Researcher: The target comes from the tRNA-binding domain of the Buchnera aphidicola phenylalanine–tRNA ligase beta subunit: KSEFHGVVVGKIVQCTFHNESNNLKVLKVDIGKKKLLNIICGASNCRNGIKVAVATVGATLPKNITINKKILKGAWSEGMLCSFFELGLFLNDNKIIEFPKETLVGINVY

The starting design is a 94-residue minibinder: MANKGRIKINKLYAMALIRQLVERFKNEPDDDIGDIADEFFREQRESGLSKEDFLIKKLEEALNSNDEDEFRKLGKLGRYLKENEPELRYLFEQ

Computed backbone of the complex, before any changes:
């Protein structure tokens, strides 16, 4: 058996274009803690106001993926917004998971 | 053999998944959608599970198999359910 840890519902509260990339956006993401997370995301549906699956630093995902804080094109990323690809879904549509807008921020996704 | 991770999903995740599958496959031909729906309900009745629980089971099975044809069928099924099954309509409106 495997366990997925460190994935919570978050809300994108700020979404701006990355200065050094055509396709990346810089996000501020609320996961129910005092401090917002800074996350870099290239998904086509990434936008302000949506509820998303946030894999925080230290999270474990399928295929032994571990999330680390890193710099992407000159900006820090403190997590990853999950797509169904992380769960082995074949869909290659460059989209992240969106939850209903009433979903509580900070709850576990798994 | 050692346990391998199997994907288990809750209702929240299932709602997100079926909505995305409906959108992903929205332009697929629907000439077999009635057959897909008939098979779903036949199997659901045989399982003894509610329509919602059986749909979640099918979504889990598709995730674990990672089979595009199963995802395509579920996308078509979701389109049918959204239009024709009031009991499950809430899955598409939240």
């Amino acid at each position: 058996k495997s366990e997925f840890h460190g994935v919570v519902v978050g809300k994108i509260v700020q979404c701006t274009f990355h200065n050094e990339s055509n396709n990346l956006k810089v996000l501020k993401v609320d996961i129910g803690k005092k401090k917002l997370l800074n996350i870099i995301c290239g998904a086509s549906n990434c936008r302000n106001g949506i509820k998303v699956a946030v894999a925080t630093v230290g999270a474990t995902l399928p295929k032994n993926i571990t999330i680390n804080k890193k710099i992407l094109k000159g900006a820090w990323s403190e997590g990853m917004l999950c797509s169904f690809f992380e769960l082995g879904l074949f869909l290659n549509d460059n989209k992240i998971i969106e939850f209903p807008k009433e979903t509580l921020v900070g709850i576990n996704v798994y | 053999m050692a346990n391998k991770g199997r994907i288990k999903i809750n209702k929240l995740y299932a709602m997100a998944l079926i909505r995305q599958l409906v959108e992903r496959f929205k332009n697929e031909p629907d000439d077999d959608i009635g057959d897909i729906a008939d098979e779903f309900f036949r199997e659901q009745r045989e399982s003894g599970l509610s329509k919602e629980d059986f749909l979640i089971k099918k979504l889990e099975e598709a995730l674990n198999s990672n089979d595009e044809d199963e995802f395509r069928k579920l996308g078509k099924l979701g389109r049918y359910l959204k239009e024709n099954e009031p009991e499950l309509r809430y899955l598409f409106e939240q």

Where do they meet?

Modeller: The target offers helical Phe84 and Leu87, plus loops bearing Leu89, Phe90, Leu91, Phe99, Pro100 and Tyr110, with acidic Asp93 and Glu102 alongside. The binder lays its first helix across this largely hydrophobic surface, while its Asn66 and Glu68 meet target Phe90. All structures and binding outcomes here are computed, not measured.

Researcher: Does swapping binder leucine 17 to lysine push affinity up or down?

Modeller: Down, by prediction. Leu17, in the first helix, rests against target Phe84, and with lysine the binder cannot be placed reliably. Burying a charge against that ring is probably costly.

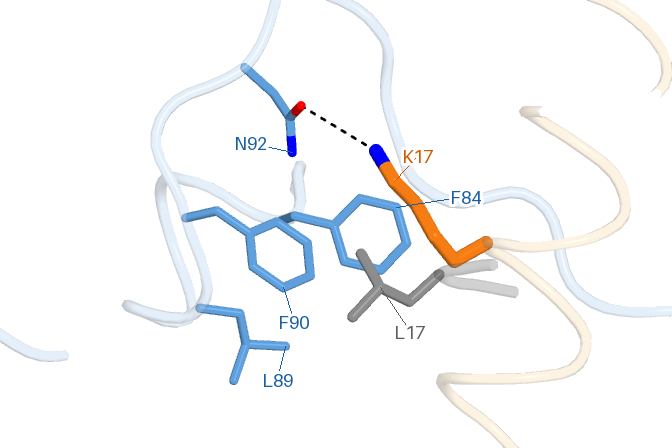
Leucine 17 to lysine, with the old side chain gray, the new one orange, and target Phe84, Leu89, Phe90 and Asn92 blue. The close-ups each come from a single predicted structure, whose polar contacts are dashed; only those that persist from model to model count as bonds in the text.

Researcher: Describe the binding consequence of alanine 16 to phenylalanine.

Modeller: Decline, as modelled. Ala16, on the same helix, sits against target Phe99, and the variant has no dependable bound structure. There may be room for little beyond a methyl group.

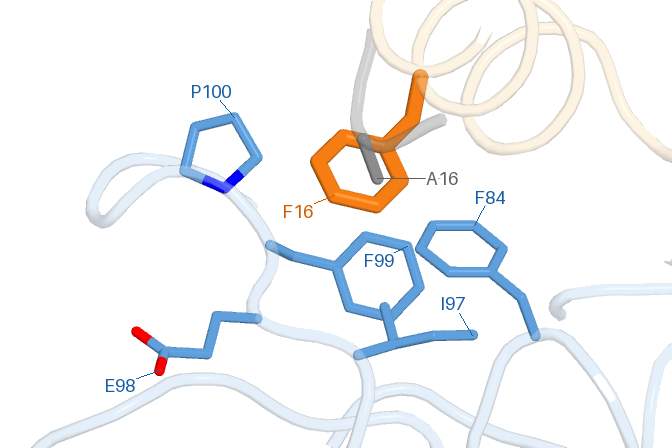
Alanine 16 to phenylalanine, with target Phe84, Ile97, Phe99 and Pro100.

Researcher: Is lysine 4 to serine favourable for binding?

Modeller: Neutral, the prediction says. Lys4, in the binder's opening loop, has no lasting partner, and serine only grazes target Glu3. Contacts shift elsewhere without evident benefit, so the start remains the running best.

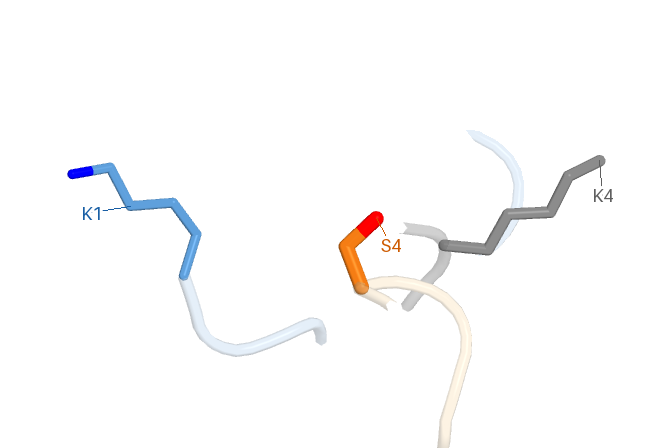
Lysine 4 to serine, with target Lys1.

Researcher: Does asparagine 3 to lysine make this a weaker binder?

Modeller: Yes, it is predicted to be weaker. Asn3, in the same loop, holds nothing steadily on the target, yet lysine leaves the binding arrangement uncertain. The contacts don't explain this.

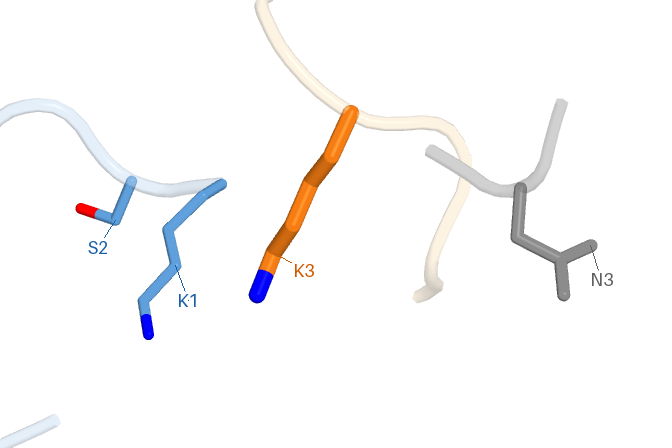
Asparagine 3 to lysine, with the old binder overlaid on the new pose, and target Lys1 and Ser2.

Researcher: Which way does leucine 12 to tyrosine move affinity?

Modeller: Up, as computed, and this variant becomes the running best. Leu12, in the first helix, touches target Phe99 and Thr103. Tyrosine keeps Thr103 and reaches target Pro100 and Glu102, while binder Tyr13 takes up Phe99 and hydrogen-bonds to target Tyr110. A ring with a polar tip plausibly suits this boundary between greasy and charged surface.

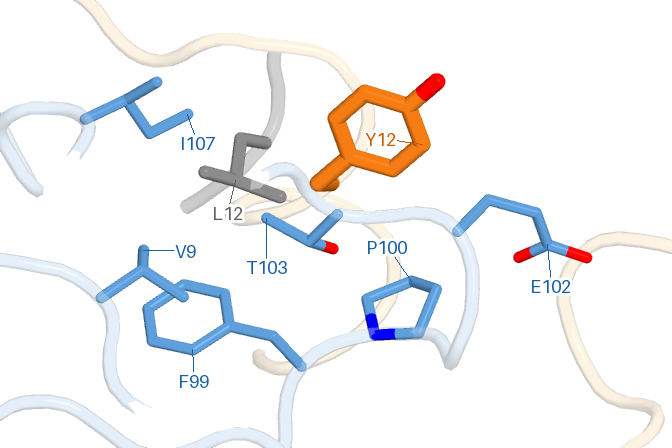
Leucine 12 to tyrosine, with target Phe99, Pro100, Glu102 and Thr103.

Researcher: What follows from methionine 15 to arginine?

Modeller: Improvement, in predicted binding. Met15, also in the first helix, lies against target Pro100. Arginine preserves that contact and adds a salt bridge to target Glu102. Its long stem likely stands in for methionine while its positive tip pairs with the acid. The running best now carries Tyr12 and Arg15.

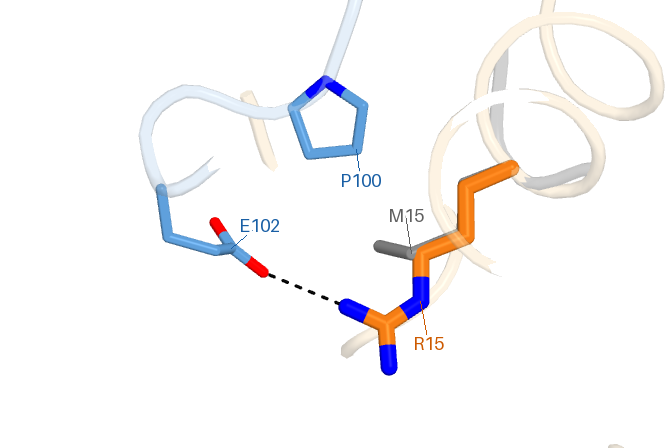
Methionine 15 to arginine, with target Pro100 and Glu102.

Researcher: Is glutamine 94 to aspartate a favourable swap?

Modeller: Probably unfavourable, by prediction, so it is left out. Gln94, the binder's last residue, just brushes target Lys101. Aspartate settles against that lysine but brings its negative charge near target Glu102, which may offset the attraction. Binder Ile7 and Ile9 also lose their hold on target Tyr110.

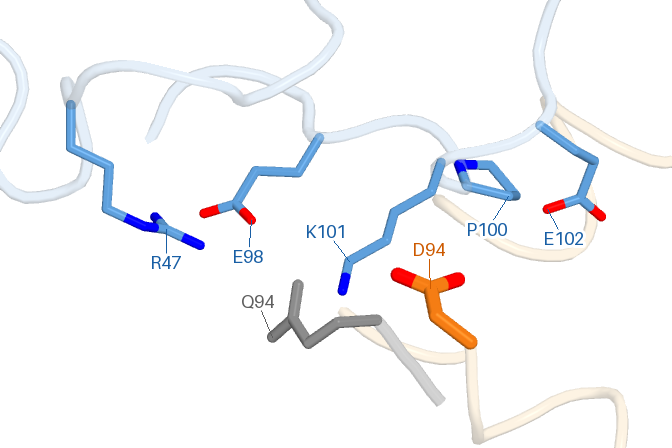
Glutamine 94 to aspartate, with target Arg47, Glu98, Lys101 and Glu102.

Researcher: Do lysine 8 to arginine and asparagine 10 to tyrosine together weaken binding?

Modeller: No, modelled binding is about unchanged, and neither is kept. In the binder's opening loop, Lys8 skims target Tyr110, while Asn10 leans on it and hydrogen-bonds to its backbone. Arginine finds no stable partner, and tyrosine hardly reaches Tyr110. Gains elsewhere, including binder Arg24 against target Phe90, may compensate.

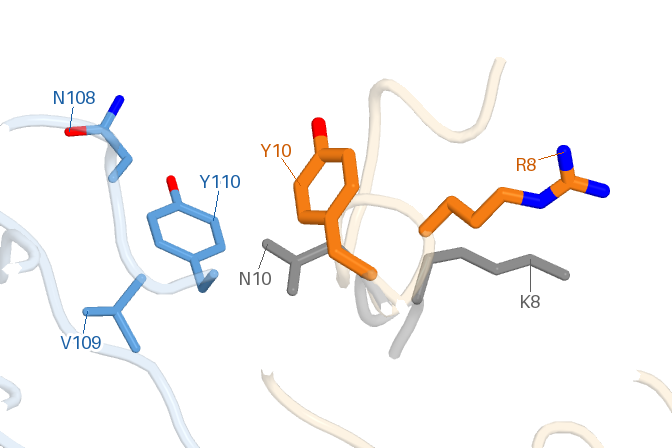
Lysine 8 to arginine and asparagine 10 to tyrosine, with target Asn108, Val109 and Tyr110.

Researcher: Does glutamate 68 to lysine raise or lower affinity?

Modeller: Neither, it seems from the prediction, so glutamate stays. Both side chains reach from the binder's fourth helix to target Phe90. That contact presumably uses their hydrocarbon stems, leaving the charge unimportant.

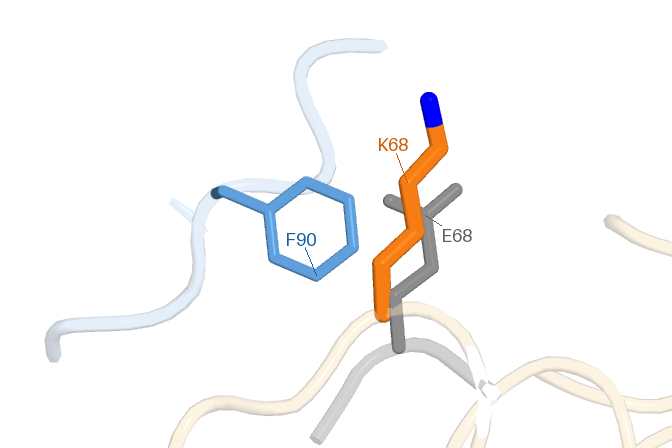
Glutamate 68 to lysine, with target Phe90.

Researcher: Sum up the effect of glutamine 94 to glycine.

Modeller: A decline in computed binding, so the running best stands. Both residues make only glancing contact with target Lys101, which explains little. Farther away, binder Tyr12 exchanges target Pro100 and Glu102 for Ile107, and binder Ile9 leaves target Tyr110, though why is unclear.

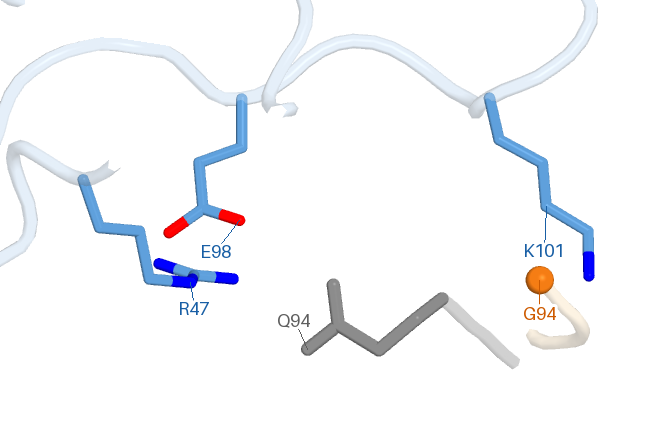
Glutamine 94 to glycine, with target Arg47, Glu98 and Lys101.

Researcher: Is alanine 16 to lysine, paired with leucine 17 to methionine, favourable?

Modeller: No, it is predicted to be strongly unfavourable. The original residues sit against target Phe99 and Phe84 respectively, whereas the variant yields no trustworthy complex. A long, charged residue at binder position 16 could crowd the interface, as phenylalanine may, but the two swaps cannot be judged separately. Both are dropped.

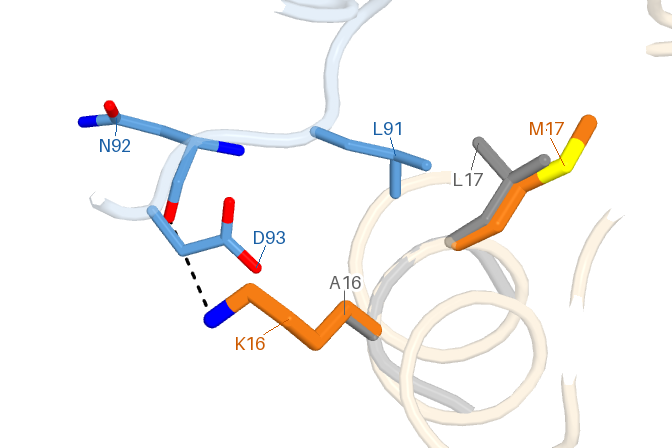
Alanine 16 to lysine and leucine 17 to methionine, with the old binder overlaid on the new pose, and target Leu91, Asn92 and Asp93.

Researcher: Does tyrosine 13 to phenylalanine, with arginine 24 to tyrosine, make a weaker binder?

Modeller: No, a stronger one is expected, and both first-helix swaps join the running best. Phe13 retains tyrosine's contacts with target Phe84, Phe99 and Tyr110 and adds Leu87. Arg24 touches target Leu91, whereas Tyr24 spreads across target Phe90, Leu91 and Asp93. Shedding a hydroxyl may suit the aromatic cluster, and a broad ring may cover the loop better, but neither swap can take the credit alone.

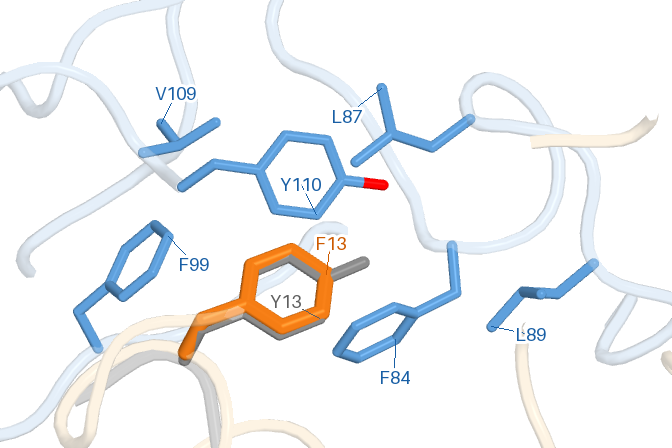
Tyrosine 13 to phenylalanine, with target Phe84, Leu87, Phe99 and Tyr110.

Researcher: Does leucine 63 to valine send affinity up or down?

Modeller: Up, in the prediction, so valine is carried forward. Either residue, in the binder's third helix, contacts target Leu89, and with valine, binder Phe71 stops touching that leucine. A shorter, branched side chain might fit more comfortably, but the contacts don't account for the gain.

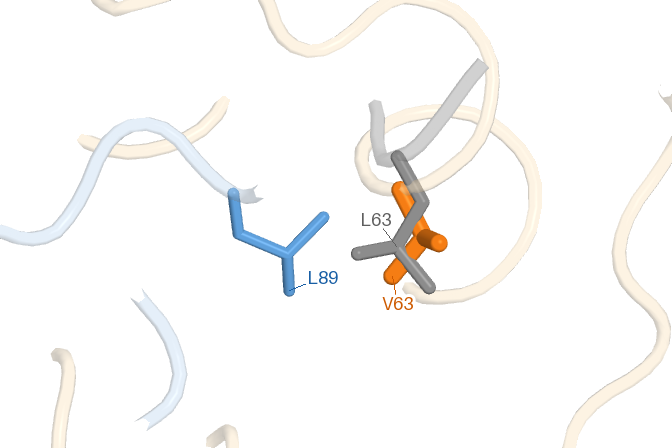
Leucine 63 to valine, with target Leu89.

Researcher: On this running best, what is the binding consequence of glutamine 94 to aspartate?

Modeller: Essentially none, as modelled, so glutamine stays. Its faint touch on target Lys101 becomes fuller contact plus a hydrogen bond to that residue's backbone, but aspartate again approaches target Glu102. Attraction and repulsion may roughly cancel.

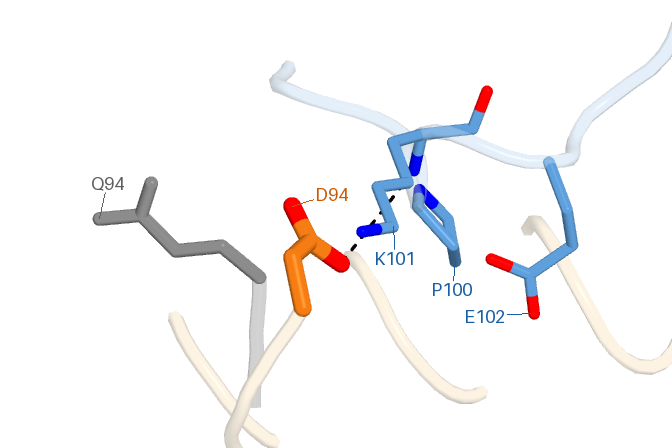
Glutamine 94 to aspartate, with target Pro100, Lys101 and Glu102.

Researcher: Which variant ranks best overall?

Modeller: The one combining Tyr12, Phe13, Arg15, Tyr24 and Val63. Its predicted binding is far better than the start's, and its interface is modelled with confidence: MANKGRIKINKYFARALIRQLVEYFKNEPDDDIGDIADEFFREQRESGLSKEDFLIKKLEEAVNSNDEDEFRKLGKLGRYLKENEPELRYLFEQ

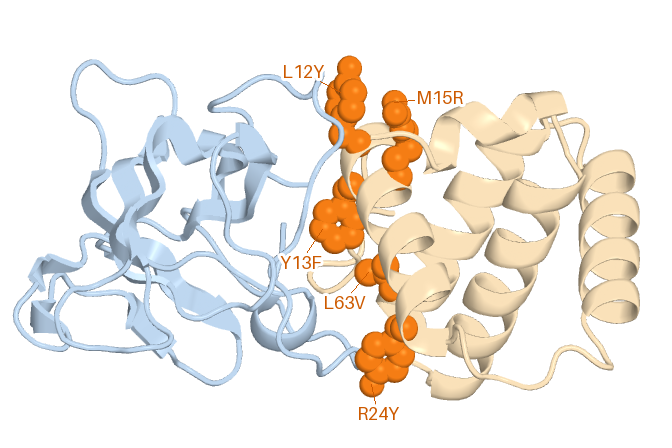
The whole final complex, with the target pale blue, the binder pale orange, and side chains that differ from the start as orange spheres.

Researcher: What does this target want from a binder?

Modeller: The predictions favour a helix with a closely fitted nonpolar centre: Phe13 among the target's aromatic rings, small Ala16 against target Phe99, and Leu17 against target Phe84. Around it, they favour side chains that combine packing with polarity: Tyr12 by target Pro100 and Thr103, Arg15 paired with target Glu102, and Tyr24, assessed only alongside Phe13, over target Phe90 to Asp93. Beyond that helix, valine is preferred to leucine at binder position 63, against target Leu89, while position 68 accepts either charge.

They argue against bulk at binder position 16 and lysine at 17. The binder's ends also deserve care despite their sparse contacts: lysine at 3 and glycine at 94 lower predicted binding, and aspartate at 94, near target Glu102, is neutral at best.